Fitting a nanobody to a helical patch on ribonuclease VapC

One face of ribonuclease VapC sets acidic side chains, a basic one and nonpolar patches close together on a largely helical surface. A binder has to cover the greasy parts without stranding the charges. Here a script tried substitutions in a nanobody, each time on the current lead. The structures and binding effects all came from computation, and none was measured.

Target sequence: MNYLLDTNVVSELRKPARRADKAVRSWIAARAPADLYLSAITLLEIELGIARLSRRDGTQSDRLRSWLENDLLDVFNGRILPVDVPVARHAGRLHVPDPRPERDALIAATATAHHMTVVTRNAADFEPMQVSVTNPWL

Starting nanobody: QVQLQESGGGLVEAGGSLRLSCLGSGLYFSIYRVGWFRQAPGKEREFVASITLSRGRTNYADSVKGRFTISRDNAKNTVYLQMSSLKPEDTAVYYCAGKDILGDIVWGQGTQVTVSS

Modelled complex:
Amino acid sequence: MNYLLDTNVVSELRKPARRADKAVRSWIAARAPADLYLSAITLLEIELGIARLSRRDGTQSDRLRSWLENDLLDVFNGRILPVDVPVARHAGRLHVPDPRPERDALIAATATAHHMTVVTRNAADFEPMQVSVTNPWL
Amino acid sequence: QVQLQESGGGLVEAGGSLRLSCLGSGLYFSIYRVGWFRQAPGKEREFVASITLSRGRTNYADSVKGRFTISRDNAKNTVYLQMSSLKPEDTAVYYCAGKDILGDIVWGQGTQVTVSS
């Protein structure tokens, strides 16, 4: 079973053990690391967060940049999925009949194209898009 | 479980060379970064060098730059520390450490390096 991790799950990976949600950590520990994937959209969201933070707190922004460059990109090397033609086509269709948040639609379409389960705290946001979803906080 | 085992320590004259090995076993594929640390008697454990297993990105403490080289052989689940131009102040117990996706660290038992003048 392959899993596409949403940004909120990746944020838990960044936390030290005593501050991270124990159910999320237990869920991740029960999986083979090779089955865990990211969307390029998750990288977009992390980069946006770093850019916004740099305007308010350069020290914390630098720490987040260091974690991205020295930890996350190595952990998921070879397992960060692009928004390619099949993903873009499916994501476009998800906006009809009801418009969706743009980034969520791209993540859902990525999961569908690769037969993956979306892993997120916000499972309700993904359920209307007919993608397999799990919430490791529960 | 992940297990790490250091080897290659010993006694060497100042100016000499030594290569340490860190052999991983068990769930070693869960480890994405391996580092070397050292602890001299009466001192705190200090960082020496690290390498990421997938991309091979390296980092070194200022005190060892230009003298030590960290490398990996993923086919053998082994990380090496090539130490050159050794000084008496490099004398310490050297520990291998591995970091997994959850940020948890696994330590080896250590190997003694003694540099005589």
């Amino acid at each position: 079973m392959n899993y596409l991790l949403d940004t909120n799950v990746v944020s838990e990976l960044r936390k030290p053990a005593r501050r991270a949600d124990k159910a999320v950590r237990s869920w991740i520990a029960a999986r083979a690391p090779a089955d865990l994937y990211l969307s390029a959209i998750t990288l977009l969201e992390i980069e946006l967060g770093i850019a916004r933070l740099s305007r308010r707190d350069g020290t914390q922004s630098d720490r987040l940049r260091s974690w991205l460059e020295n930890d996350l990109l190595d952990v998921f090397n070879g397992r960060i999925l692009p928004v390619d033609v099949p993903v873009a086509r499916h994501a476009g269709r998800l906006h009809v009949p009801d418009p969706r948040p743009e980034r969520d639609a791209l993540i859902a379409a990525t999961a569908t194209a690769h037969h993956m389960t979306v892993v997120t705290r916000n499972a309700a946001d993904f359920e209307p898009m007919q993608v397999s979803v799990t919430n490791p906080w529960l | 479980q992940v297990q790490l085992q250091e080897s290659g320590g010993g006694l060497v004259e100042a100016g000499g060379s030594l290569r340490l090995s860190c052999l991983g076993s068990g769930l070693y594929f869960s480890i994405y970064r391996v580092g070397w640390f050292r602890q001299a008697p009466g001192k705190e454990r200090e960082f020496v060098a690290s390498i990421t297993l997938s991309r091979g990105r390296t980092n070194y403490a200022d005190s060892v730059k230009g003298r030590f080289t960290i490398s990996r052989d993923n086919a053998k689940n082994t990380v090496y520390l090539q130490m050159s131009s050794l000084k008496p102040e490099d004398t310490a117990v050297y520990y291998c450490a591995g970091k997994d996706i959850l940020g948890d660290i696994v330590w080896g038992q250590g190997t003694q390096v003694t540099v005589s003048s």

Residues are numbered sequentially along each chain, with no antibody scheme. At the start, the nanobody's CDR1 loop met the target around Pro33 and Asp71, CDR2 ran from Glu69 to Asn77, and CDR3 reached Arg25 and nearby nonpolar residues.

The first step, T52I in CDR2, was computed to weaken binding. The binder's Thr52 had hydrogen-bonded to the target's Asp74. Isoleucine kept the contact but not the bond, and neighbouring Ser54 and Arg55 lost hydrogen bonds too. A larger, nonpolar side chain may fit poorly beside this carboxylate.

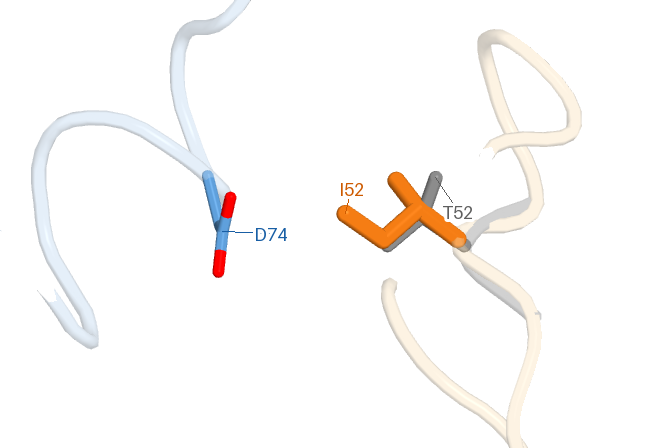
T52I beside Asp74, with the old side chain gray, the new one orange and the target blue. Throughout, dashed lines are the polar contacts of just the one model drawn; the description keeps to bonds found in a majority of the models.

With R55T in CDR2 and K99A in CDR3, the interface was predicted to bind worse. Arg55 had formed a salt bridge with the target's Asp74, bonded to the Glu69 backbone and lain against Leu73 and Asn77. Threonine reached only Asn77. Lys99 had merely grazed the target's Asp71, so losing arginine is the likelier cause, though the two were not separated.

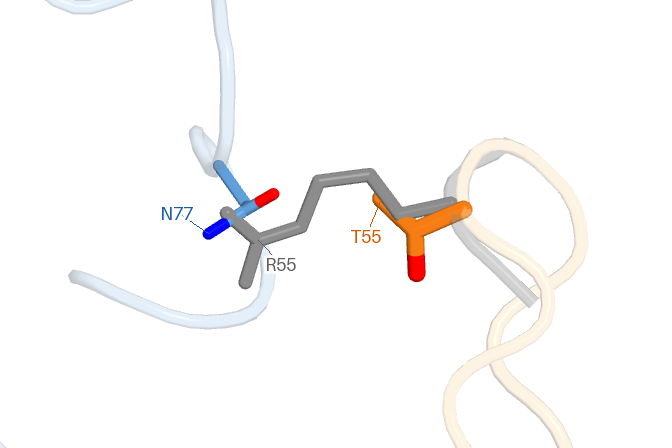
R55T with the target's Asn77.

Against the current lead, L102W in CDR3 greatly diminished predicted binding. Leu102 had nestled against the target's Arg25, Ile28 and Ala29, with its backbone hydrogen-bonded to Arg25. The tryptophan variant could not be placed reliably, perhaps because the ring was too large for that spot.

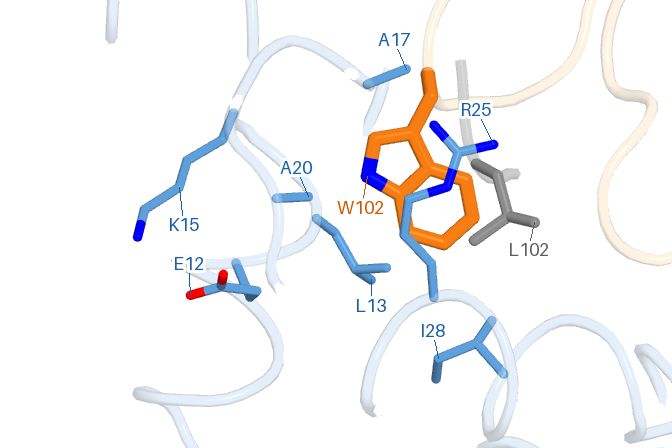
L102W among target residues including Leu13, Arg25 and Ile28.

For Y32K in CDR1, the calculation gave much weaker binding. Tyr32 had hydrogen-bonded to the target's Asp71 while resting against it and Val75. Lysine might seem a natural partner for aspartate, but no trustworthy pose emerged. The ring's broad surface probably offered something a flexible charged chain could not.

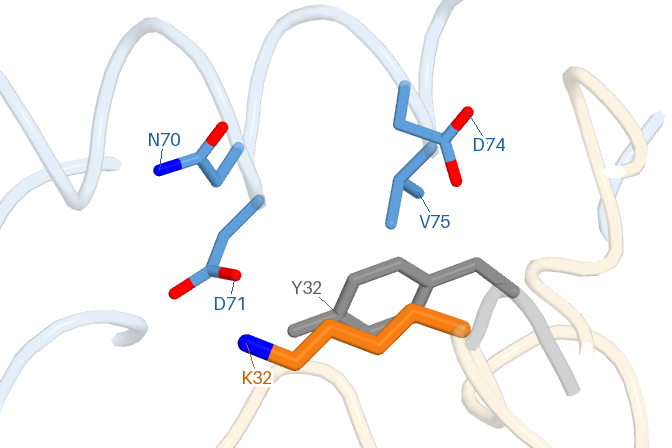
Y32K with the target's Asn70, Asp71, Asp74 and Val75.

The S30P variant, also in CDR1, was predicted to bind far worse. Ser30 had only brushed the target's Pro33, and proline made no lasting contact. So small a loss hardly explains the result, although proline's rigid backbone may have distorted the loop.

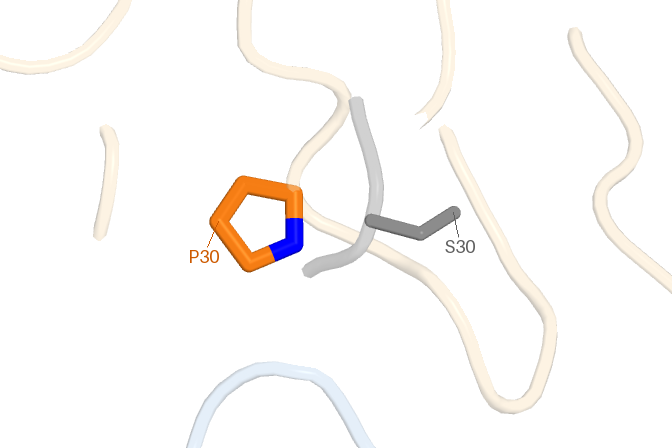
S30P, with no target residue near enough to be drawn.

Relative to the lead, I101V in CDR3 reduced modelled binding. Ile101 had touched the target's Leu13, Val75 and Phe76, while valine, one carbon shorter, kept only Val75. This nonpolar cluster seems to reward the extra reach.

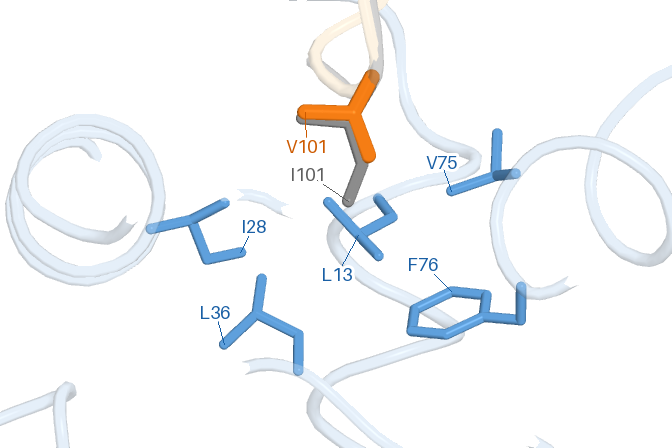
I101V facing target residues including Leu13, Val75 and Phe76.

Computed binding tightened with F29N in CDR1, which became the current lead. Phe29 had leaned on the target's Pro33, whereas asparagine hardly reached it. No new contact accounts for the gain, but the aromatic ring was apparently dispensable.

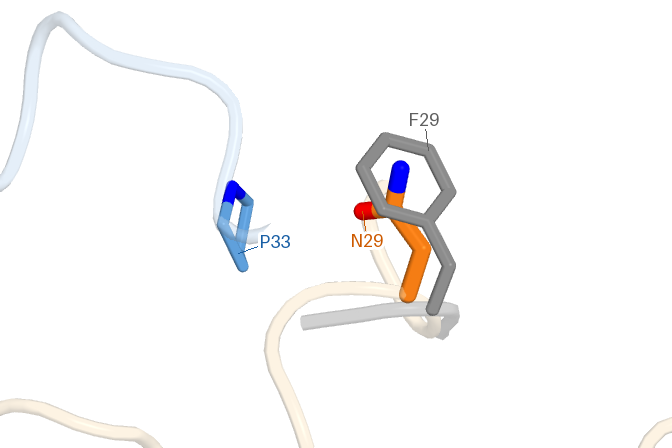
F29N beside the target's Pro33.

With S30R added next door, the interface was predicted to bind better, and this substitution was kept too. Where serine had skimmed the target's Pro33, arginine lay against Pro33 and Ala29 and hydrogen-bonded to the backbone of Ala29 and Arg31. Carbonyls at the end of a helix often lack partners, which may be why a long, positive donor suited this spot.

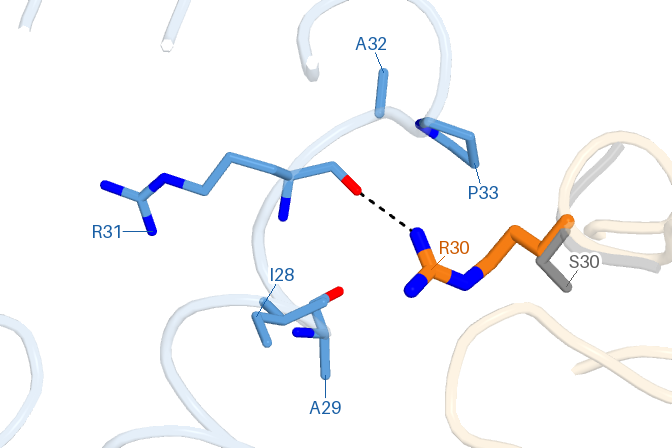
S30R with target residues including Ala29, Arg31 and Pro33.

Compared with that lead, T52S and R55Y together sharply lowered predicted binding. Ser52 preserved the hydrogen bond to the target's Asp74. Tyr55 still covered Leu73, Asp74 and Asn77 and bonded to Asn77, but gave up the Asp74 salt bridge and the Glu69 backbone bond. The binder's Arg33 switched from Asp71 to Asp74, and its Arg57 let go of Asn70. The missing charge at position 55 was a plausible culprit, though not isolated.

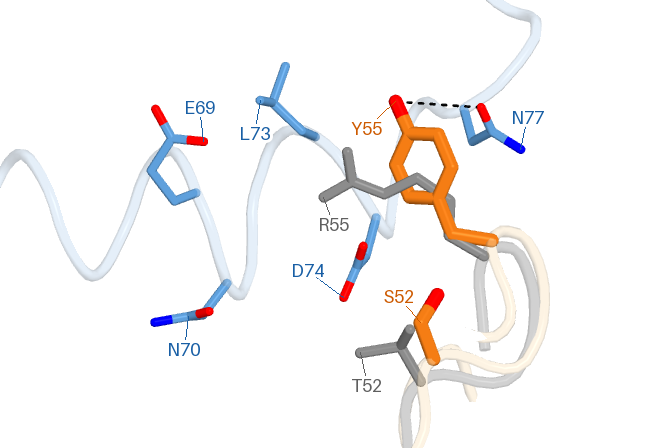
T52S and R55Y with target residues including Glu69, Asp74 and Asn77.

Pairing T52S with D100H in CDR3 gave tighter computed binding, and both entered the lead. This time Ser52 touched the target's Asp74 without a hydrogen bond, so that bond was apparently not essential. The binder's Ser54 and Arg57 gained bonds to the Asp74 and Glu69 backbones, although Ser54 lost its bond to Asn77. Neither aspartate nor histidine at position 100 held a steady contact. Removing a negative charge may have helped near an acidic surface, but neither substitution can take the credit alone.

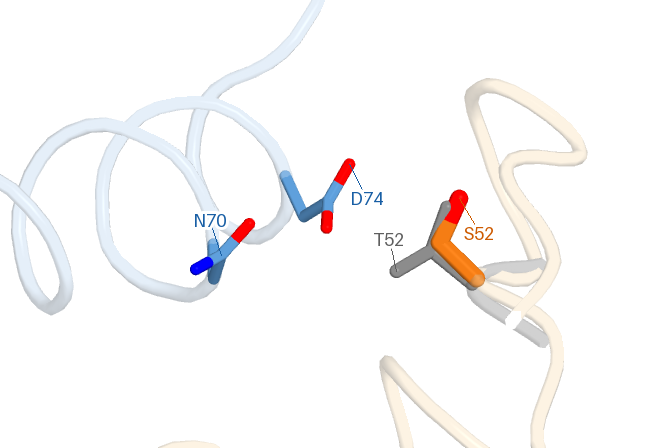
T52S with the target's Asn70 and Asp74.

The R57N variant, in CDR2, was expected to bind worse. Arg57 had hydrogen-bonded to the target's Asn70 and the Glu69 backbone. Asparagine, probably too short, lost both and only grazed Asp74.

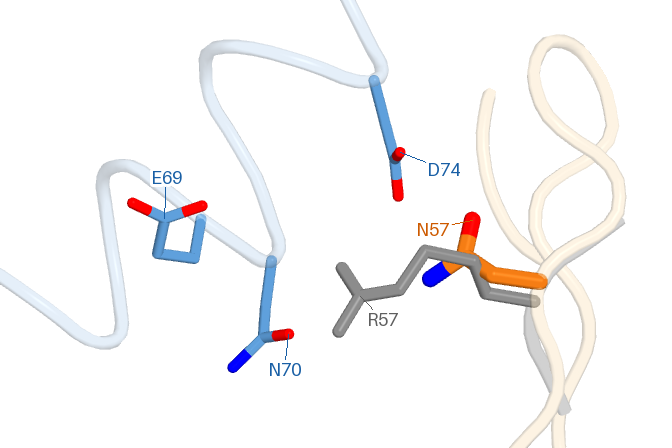
R57N with the target's Glu69, Asn70 and Asp74.

Set against the lead, R30K with R33H in CDR1 diminished modelled binding. Lys30 reproduced arginine's contacts with the target's Ala29, Arg31 and Pro33. His33 lost the bond Arg33 had by then formed with the Asn70 backbone, and made only glancing contact. The pair left open which change was responsible.

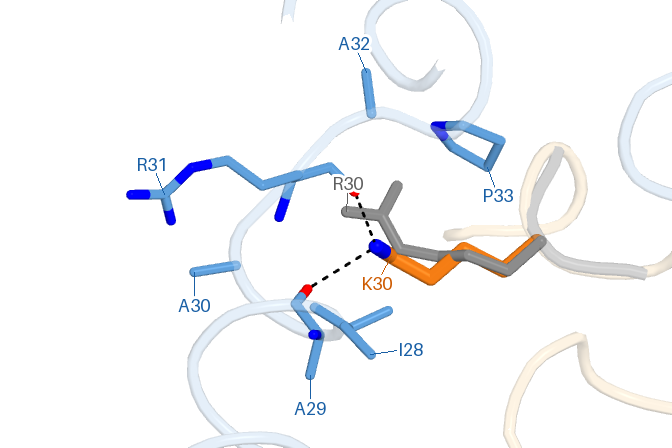
R30K with target residues including Ala29, Arg31 and Pro33.

For R33V alone, computed binding was essentially unaltered, and the lead stayed. Valine gave up the Asn70 backbone bond and held no contact, while the binder's Arg57 gained a salt bridge to the target's Asp74, possibly compensating.

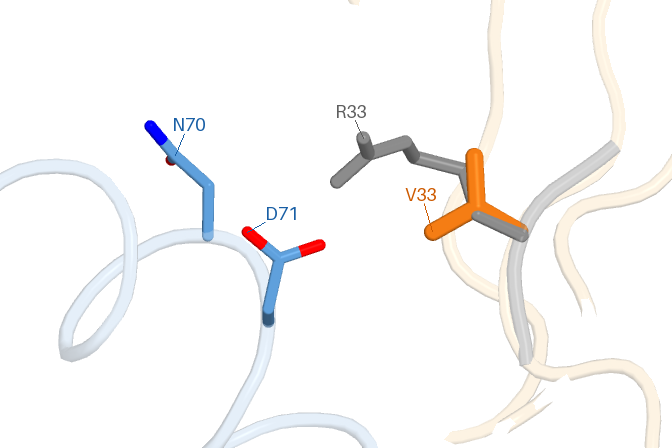
R33V with the target's Asn70 and Asp71.

The R33S variant was likewise predicted to bind about the same and was not kept. The same bond vanished and the same salt bridge appeared. Arg33 therefore looked replaceable, suggesting that the earlier pair had suffered from Lys30 or from histidine in particular.

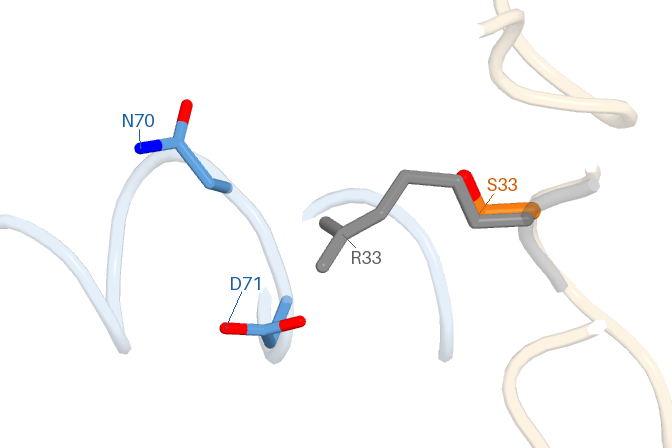
R33S with the target's Asn70 and Asp71.

Measured against nothing but the modelled lead, L102K greatly reduced predicted binding. Lysine lost leucine's backbone bond and snug contacts with the target's Arg25, Ile28 and Ala29, and put a positive charge near Arg25. Repulsion probably contributed, but uncharged tryptophan had also fared badly, so leucine's shape seems to matter as well.

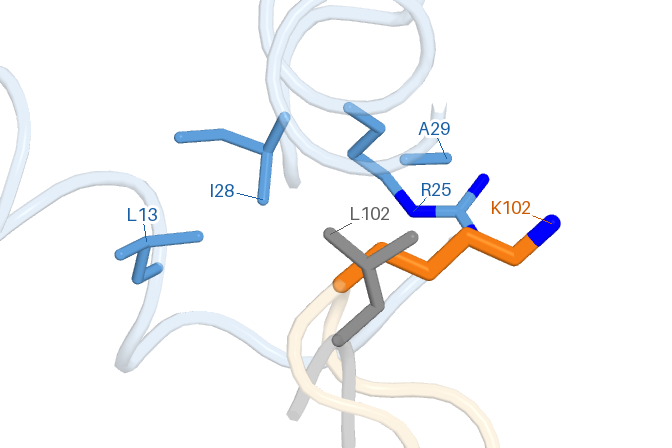
L102K with the target's Leu13, Arg25, Ile28 and Ala29.

The best design carried F29N, S30R, T52S and D100H. It had a confidently modelled interface and was predicted to bind far better than the start.

Final nanobody: QVQLQESGGGLVEAGGSLRLSCLGSGLYNRIYRVGWFRQAPGKEREFVASISLSRGRTNYADSVKGRFTISRDNAKNTVYLQMSSLKPEDTAVYYCAGKHILGDIVWGQGTQVTVSS

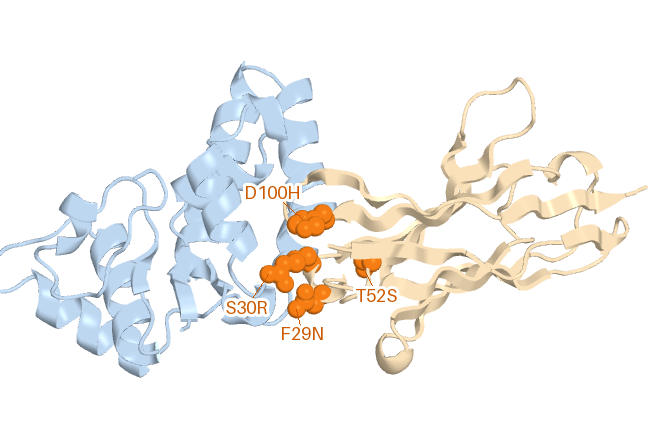
The final complex, with the target pale blue, the binder pale orange and the changed side chains as orange spheres.

For this target, the predictions favor arginines at binder positions 55 and 57, facing the stretch from Glu69 to Asp74, and another at 30 to reach the backbone of Ala29 and Arg31. They favor tyrosine at 32 over the target's Asp71 and Val75, isoleucine at 101 against Val75, and leucine at 102 against Arg25, Ile28 and Ala29. The binder's Lys99 and Asp104 ended in salt bridges with Asp71 and Arg25, though neither was tested alone. Position 52 appears to want a small polar residue, 29 did better with asparagine than phenylalanine, and 33 accepted valine or serine. The models argue against proline at 30, lysine at 32, bulk or positive charge at 102, and shortening the side chains at 55, 57 or 101.